# Swapping side chains on a minibinder for peptidoglycan-recognition protein SB2-like

The target was peptidoglycan-recognition protein SB2-like isoform X1 from Macrosteles quadrilineatus.

Target sequence: MPPLTIVPRSDWGALPPQKEIADLPKPVLKVLMTKTRTLPCNNDEECKFHIRKMQAFHMGKGFEDIAYNFIITPDAKVYEGRGWYKVAPTPVERPEFKDAALVIAHIGDYPATDEIYRWQVRSTMAIIDYGILNNIVDFEVRMAEMYPFVCNEGFELEDPNHKFPIVDVTDKPE

Starting binder: MTAKEIKKELKKTDRMIKRANKLIKKIKKEIEKLKEKNKDVKDDEWHLELPQHFRGLLFEIREELKKELKEVE

Folding the sequences together gives this model.
């Protein structure tokens, strides 16, 4: 059984949620894939700091916690946000997702032609596969890709203004 | 794992592959019906990619289990 490694909240130094968060009904029937549209992080330490800052930023806006169930870094690592069992914010224009979707956010703003986008999608697929095998996610789950619906405007990371890293992968995805 | 346990997991995996094949076939028919009626298929939704990806994983699991069975028997 192929492993899925998720960086737990404790490993990136998550604060506890500010308020109680409603449970996400099981099995999960819907997935929302989105982007943070923030500058990237380039290694484990930078990404942990990025995610801690994002949690604080979202909490400062009134969210209970970081606004995503899972977060995928530019090197395609999976970070635990709200996790498998808690509701995350969803776009008001898509009411079918309210209180029903697992929200997975990709750090950065990579276009579909970028290799980093493709590796982040691969990690999203791995999360869904794991969820199905463990009876958390429905076998017939549906996914939509959405333009960002949580505003990260004003979120700032350390600049250097540098290129997004390209992860060197010699094997084909299967 | 024992040979008995591996065989049990192989049967479970084969059942899931069968489910994935049925789902893929169902979705393909739905898309075909929409095209026959000249109706648009929604662009922002991922239709076949999820069950096809999951089936690919199941094929890999099955091959790993077959290898383990040979090593034990």
């Amino acid at each position: 059984m192929p492993p899925l490694t998720i960086v737990p909240r404790s490993d990136w130094g998550a604060l506890p949620p500010q308020k109680e968060i409603a449970d996400l009904p099981k099995p999960v029937l819907k997935v929302l894939m989105t982007k943070t549209r923030t500058l990237p992080c380039n290694n484990d330490e930078e990404c942990k700091f990025h995610i801690r800052k994002m949690q604080a930023f979202h909490m400062g806006k009134g969210f209970e916690d970081i606004a995503y169930n899972f977060i995928i870094t530019p090197d395609a690592k999976v970070y635990e946000g709200r996790g498998w069992y808690k509701v995350a914010p969803t776009p008001v224009e898509r009411p079918e997702f309210k209180d029903a979707a697992l929200v997975i956010a990709h750090i950065g703003d990579y276009p579909a032609t970028d290799e980093i986008y493709r590796w982040q999608v691969r990690s999203t697929m791995a999360i869904i596969d794991y969820g199905i095998l463990n009876n958390i996610v429905d076998f017939e789950v549906r996914m939509a890709e959405m333009y960002p619906f949580v505003c990260n405007e004003g979120f700032e990371l350390e600049d250097p203004n540098h290129k997004f890293p390209i992860v060197d992968v010699t094997d084909k995805p299967e | 794992m024992t040979a008995k346990e591996i065989k049990k997991e192989l049967k479970k995996t084969d059942r899931m592959i069968k489910r994935a094949n049925k789902l893929i076939k169902k979705i393909k028919k739905e898309i075909e019906k929409l095209k026959e009626k000249n109706k648009d298929v929604k662009d922002d939704e991922w239709h076949l990619e999820l069950p096809q990806h999951f089936r690919g994983l199941l094929f890999e699991i099955r091959e790993e289990l077959k290898k383990e069975l040979k090593e034990v028997e």

All structures and binding effects described here were computed, and none was measured.

## Along the binder's second helix

Trial 1 made two swaps in the binder's helix 2, L58K and I61N. Leu58 had grazed the target's Leu133, and Ile61 had packed against the target's Pro2. The pair was predicted to weaken binding greatly, so the starting design remained the baseline. Lys58 still grazed Leu133, but Asn61 held no steady contact. Polar side chains probably suited this nonpolar patch poorly, though neither swap was tested alone.

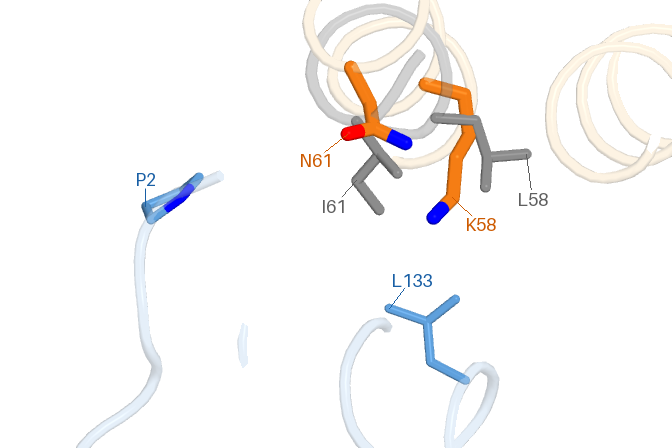
I61N and L58K beside the target's Pro2 and Leu133, with old side chains in gray, new ones in orange and target residues in blue. Throughout, dashed lines are the polar contacts of just the one model drawn; the text goes by what most predictions agree on, which may be fewer bonds.

Trial 2 combined D44Y, E49D, L50M and I61L. Asp44 had formed a salt bridge with the target's Arg94 and a backbone hydrogen bond with its Glu145. Glu49 had brushed the target's Met125, Leu50 had packed against its Met125, Ile128, Val141 and Met143, and Ile61 had rested on its Pro2. The predicted effect was negative, and the set was dropped. Tyr44 lost both bonds, Met50 kept only Met125 and Ile128, and Leu61 merely skimmed the target's Met1. Any of these losses could have contributed.

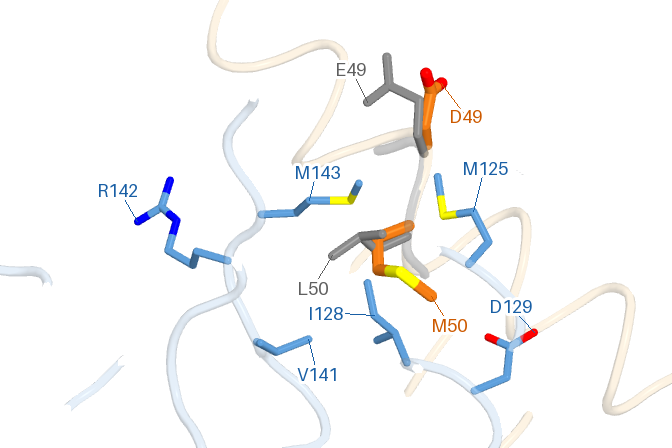
L50M and E49D with the target's Met125, Ile128, Val141 and Met143.

Trial 3 tested F54R alone. Phe54 had lain against the target's Asp129, Ile132, Leu133 and Phe139. This swap was predicted to be severely damaging and was discarded. Arg54 gained a salt bridge to Asp129 and a hydrogen bond to the Phe139 backbone, but it lost Leu133. Burying a charge among hydrophobic side chains probably cost more than the new bonds repaid.

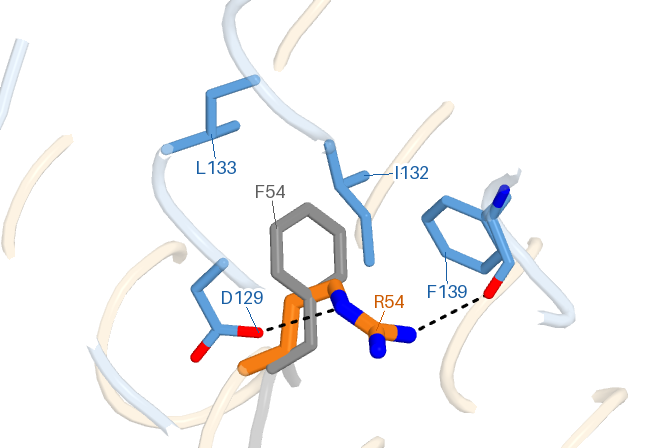
F54R among the target's Asp129, Ile132, Leu133 and Phe139.

Trial 4 introduced L57T, where leucine had packed against the target's Pro2 and Asp129. The swap was predicted to strengthen binding and entered the baseline. Thr57 kept the Pro2 contact and hydrogen-bonded to Asp129. With both a methyl and a hydroxyl group, threonine likely matched this mixed surface better than leucine, which could offer the carboxylate no partner.

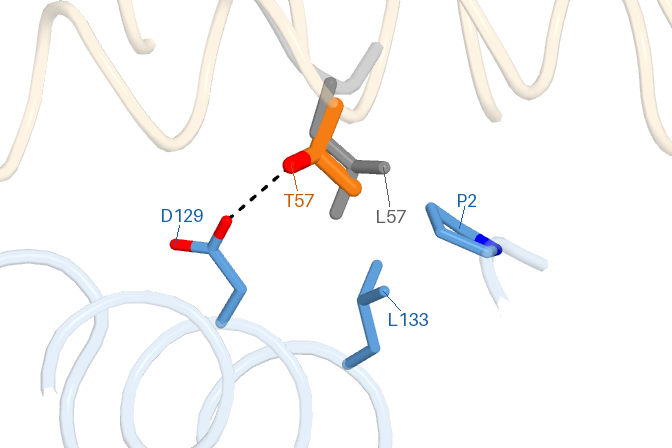
L57T near the target's Pro2, Asp129 and Leu133.

Trial 5 brought together A20L in helix 1 with D44K, W46Y and L58V. Ala20 and Leu58 had lightly touched the target's Phe139 and Leu133, respectively, while Asp44 had bonded to its Arg94 and Glu145. Trp46 had packed against the target's Met33, Val121, Met125 and Met143, also forming a backbone hydrogen bond with Met143. The combination was predicted to be highly deleterious and was rejected. The variant could not be placed on the target with confidence, so its contacts were unknown. A smaller ring at 46 and a positive charge near Arg94 were both plausible causes.

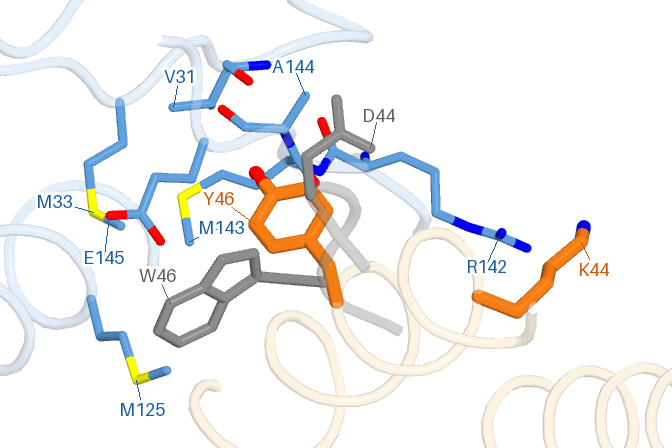
W46Y and D44K, with the variant laid onto the earlier design's pose, near the target's Met33, Met125, Arg142, Met143 and Glu145.

Trial 6 made the single swap I61Q. In the baseline, Ile61 packed against the target's Met1, Pro2 and Leu133. Glutamine was predicted to diminish binding, so isoleucine stayed. Gln61 only brushed Met1 and Leu133, suggesting that an amide was a poor cover for this hydrophobic patch, as trial 1 had hinted.

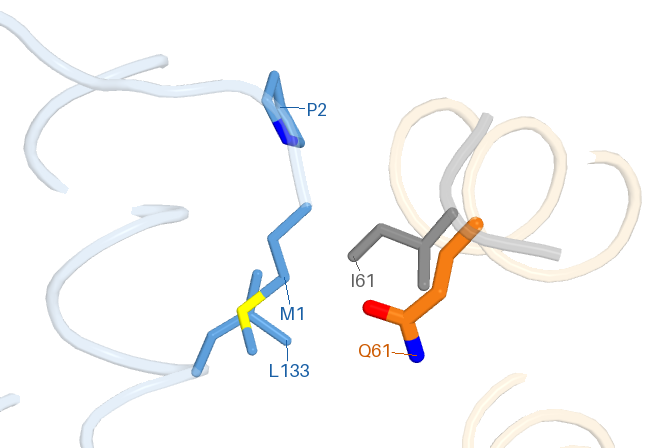
I61Q beside the target's Met1, Pro2 and Leu133.

## The target's Phe139 loop and N-terminus

Trial 7 paired R19K with L50R. Arg19, in helix 1, had leaned on the target's Phe139, and Leu50 had contacted its Met125, Ile128, Val141, Arg142 and Met143. The pair was predicted to be neutral, leaving the baseline unchanged. Lys19 still packed on Phe139. Arg50 retained Ile128, Val141 and Met143 and hydrogen-bonded to the Phe139 backbone. Its long stem may have stood in for leucine while its charged tip found a polar partner.

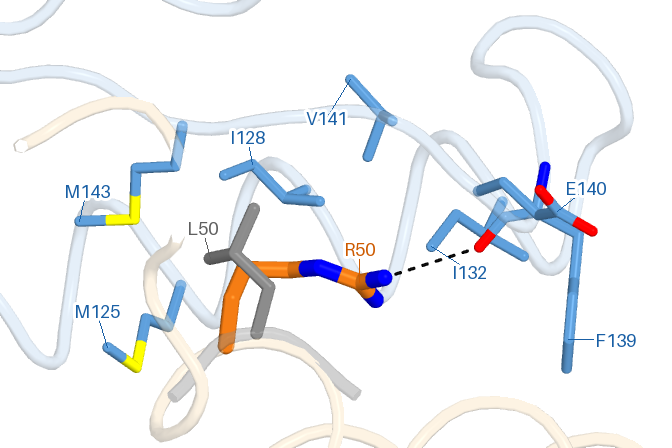
L50R with the target's Met125, Ile128, Phe139, Val141 and Met143.

Trial 8 altered helix 1 with L23Q and K26R. Leu23 had packed against the target's Phe139 and Glu140, and Lys26 had formed a salt bridge with that glutamate. These swaps were predicted to weaken binding and were not kept. Arg26 preserved the bridge, whereas Gln23 lost Phe139. Reduced hydrophobic cover on that ring was the likelier cause, although the swaps were not separated.

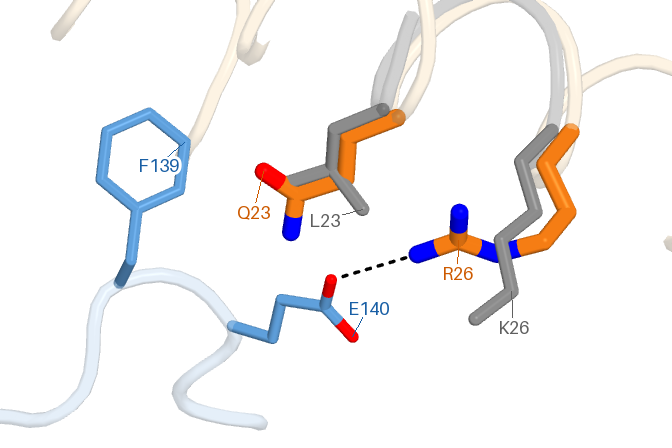
L23Q and K26R against the target's Phe139 and Glu140.

Trial 9 tried E64W, late in helix 2, where glutamate had scarcely reached the target's Met1. The swap was predicted to be tolerated without benefit, and the baseline stood. Trp64 made equally slight contact, so its large ring apparently found little to bury.

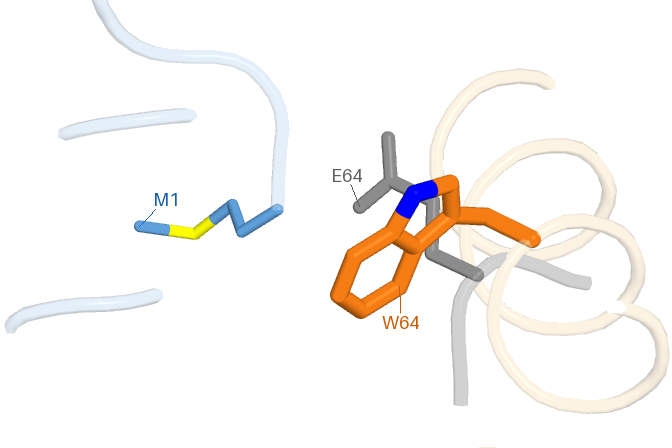
E64W near the target's Met1.

## The edges of the interface

Trial 10 combined I27V in helix 1 with D43E near the start of helix 2. Neither old residue had touched the target steadily. The predicted effect was positive, and both swaps joined the baseline. Val27 remained out of contact, but Glu43 formed a salt bridge with the target's Arg94 and packed against its Ala144. Glutamate's extra methylene plausibly supplied the necessary reach, though a contribution from Val27 could not be excluded.

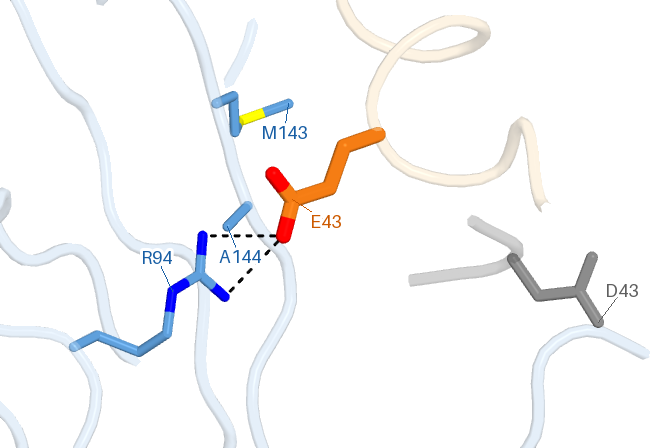
D43E, with the old binder laid onto the new pose, beside the target's Arg94, Met143 and Ala144.

Trial 11 tested E64F, again replacing the glutamate that grazed the target's Met1. Binding was predicted to stay about the same, and the swap was not adopted. Phe64 had no steady contact, further suggesting that this position lay outside the useful binding surface.

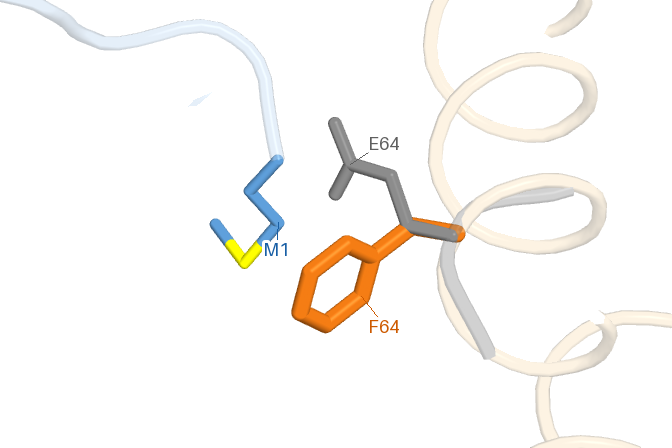
E64F near the target's Met1.

Trial 12 made the swaps A20V, K42L, D44K and L58A. Ala20 had packed on the target's Phe139, and Asp44 had by now formed a salt bridge with its Arg142. Lys42 and Leu58 had skimmed the target's Glu145 and Leu133, respectively. The set was predicted to diminish binding sharply and was discarded. The binder shifted, none of the new residues held a steady contact, and the binder's Glu43 and His47 lost their bonds to the target's Arg94 and Arg142. Lysine at 44 may have been repelled by those arginines, or valine at 20 may have crowded Phe139. Trial 5 had likewise combined D44K with a larger residue at 20 and a smaller one at 58, so the cause stayed unresolved.

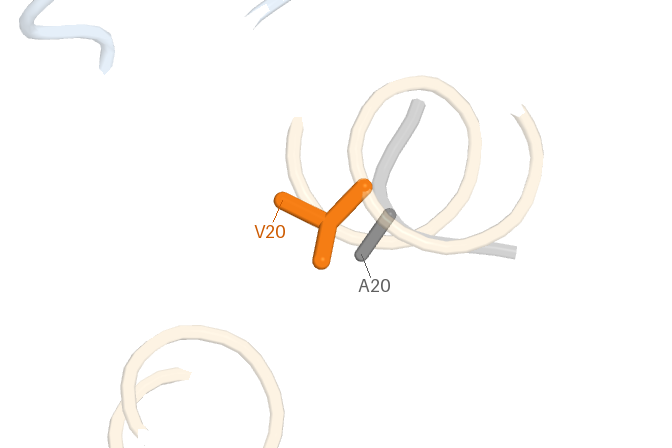
A20V, with the old binder laid onto the new pose and no target residue close enough to draw.

Trial 13 paired D44F with E60V. Asp44 had bridged to the target's Arg142, and Glu60 had just reached its Pro2. The predicted effect was neutral, and neither swap was carried forward. Phe44 only brushed Arg142, and Val60 lost contact. The salt bridge at 44 therefore seemed dispensable, perhaps because Glu43 still anchored this edge.

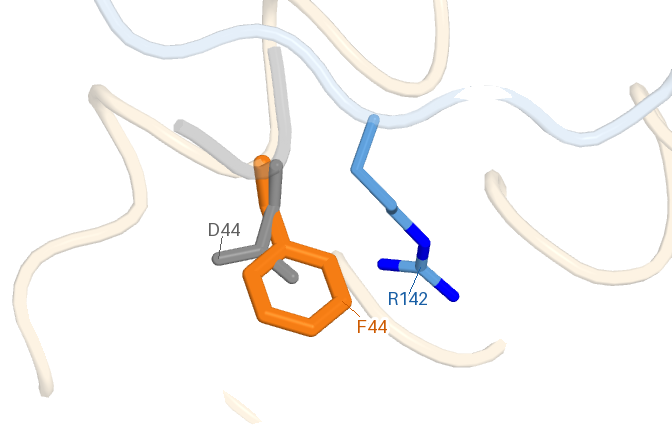
D44F beside the target's Arg142.

## Outer positions and the Phe54 site

Trial 14 introduced K11R and E36K in helix 1, with P51A and F59Y in helix 2. None of the old residues had made steady contact with the target. Together the swaps were predicted to be advantageous, and all entered the baseline. The new residues also lay clear of the target, so contacts did not explain the gain. Replacing proline, which disrupts helical hydrogen bonding, may have steadied helix 2, but that swap was not isolated.

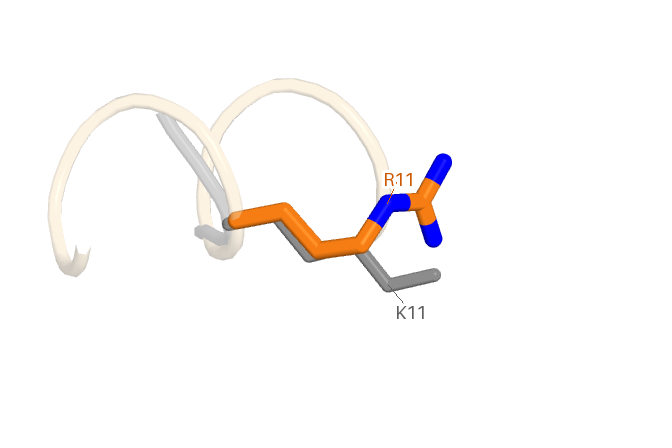
K11R, with no target residue close enough to draw.

Trial 15 tested K42E and E64D. Lys42 had lightly touched the target's Glu145, and Glu64 its Met1. The pair was predicted to leave binding essentially unchanged and was set aside. Glu42 sat near the like charge of Glu145, while Asp64 made no steady contact. Water may have screened the repulsion at this edge.

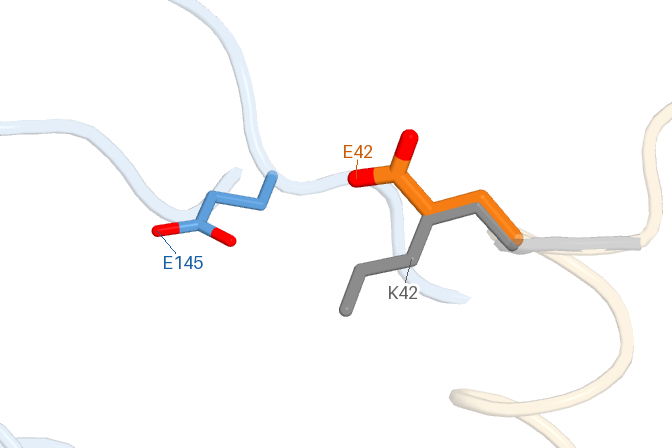
K42E near the target's Glu145.

Trial 16 combined E43P, D44N, F54Y and E64K. Glu43 had engaged the target's Arg94 and Ala144, Asp44 its Arg142, and Glu64, faintly, its Met1. Phe54 had packed against the target's Asp129, Ile132, Leu133 and Phe139. The predicted effect was strongly negative, so the baseline held. Pro43 and Lys64 made no steady contact, Asn44 hydrogen-bonded to Arg142, and Tyr54 kept the same neighbors. Losing both acidic side chains near the arginines was a plausible cause, as was burying tyrosine's hydroxyl.

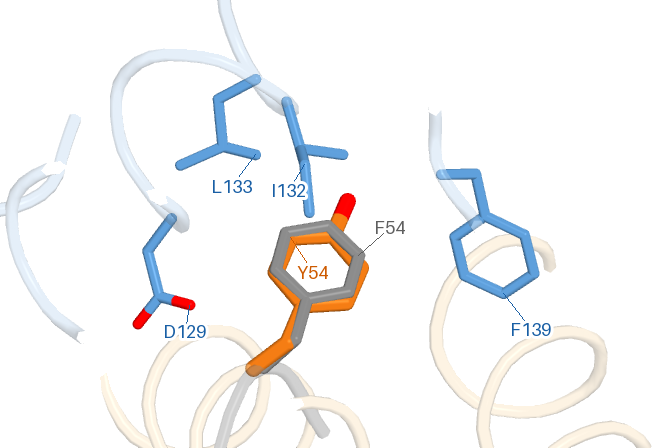
F54Y among the target's Asp129, Ile132, Leu133 and Phe139.

Trial 17 made the swaps F54L and I61V. Phe54 had filled that same site, and Ile61 had covered the target's Met1, Pro2 and Leu133. The pair was predicted to be tolerated, with no gain, and was not retained. Leu54 lost Leu133 and Val61 kept only Met1, while the binder's Met16 gained packing on the target's Phe139 and its Glu64 hydrogen-bonded to the Met1 backbone. Those additions may have compensated, but the contrast with F54R and I61Q suggested that nonpolar character mattered more than exact size.

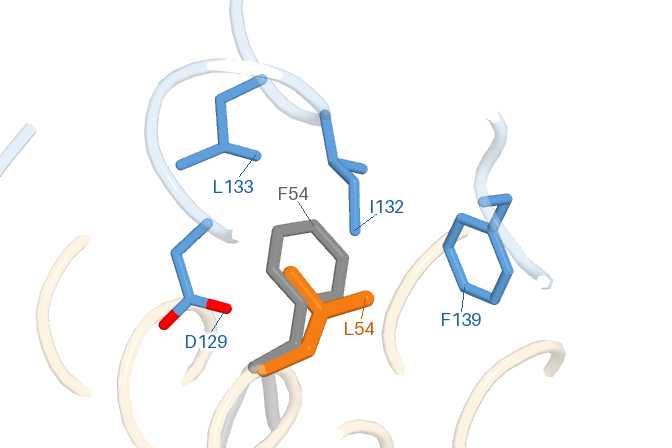
F54L among the target's Asp129, Ile132, Leu133 and Phe139.

## The whole interface

The best design came from trial 14 and carried K11R, I27V, E36K, D43E, P51A, L57T and F59Y. It was predicted to bind far better than the starting design, with a confidently modelled interface.

Final binder: MTAKEIKKELRKTDRMIKRANKLIKKVKKEIEKLKKKNKDVKEDEWHLELAQHFRGTLYEIREELKKELKEVE

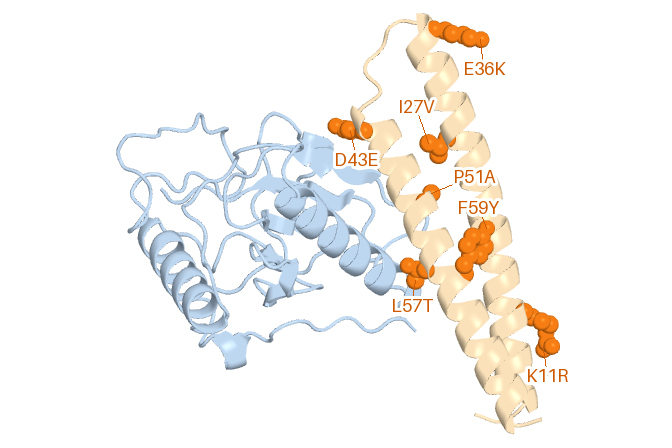
The final complex, with the target in pale blue, the binder in pale orange and side chains that differ from the start as orange spheres.

The predictions favored a hydrophobic strip along the binder's helix 2. Trp46 covered the target's Met33, Val121, Met125 and Met143, although it was never swapped alone. Position 50 suited leucine, with arginine tolerated alongside R19K. Position 54 favored phenylalanine or leucine against the target's Ile132 and Phe139, and position 61 favored isoleucine or valine at the target's N-terminus. From helix 1, Arg19, Ala20 and Leu23 enclosed the target's Phe139.

Around that strip, the favored design supplied well-placed polar partners: Thr57 and His53 for the target's Asp129, Glu43 for its Arg94, and His47 with the replaceable Asp44 for its Arg142. Aromatic rings at 64 added nothing. The predictions argued most directly against arginine at 54 and glutamine at 61. Less certainly, because these swaps came in groups, they disfavored glutamine at 23, proline at 43, lysine at 44 and extra bulk at 20.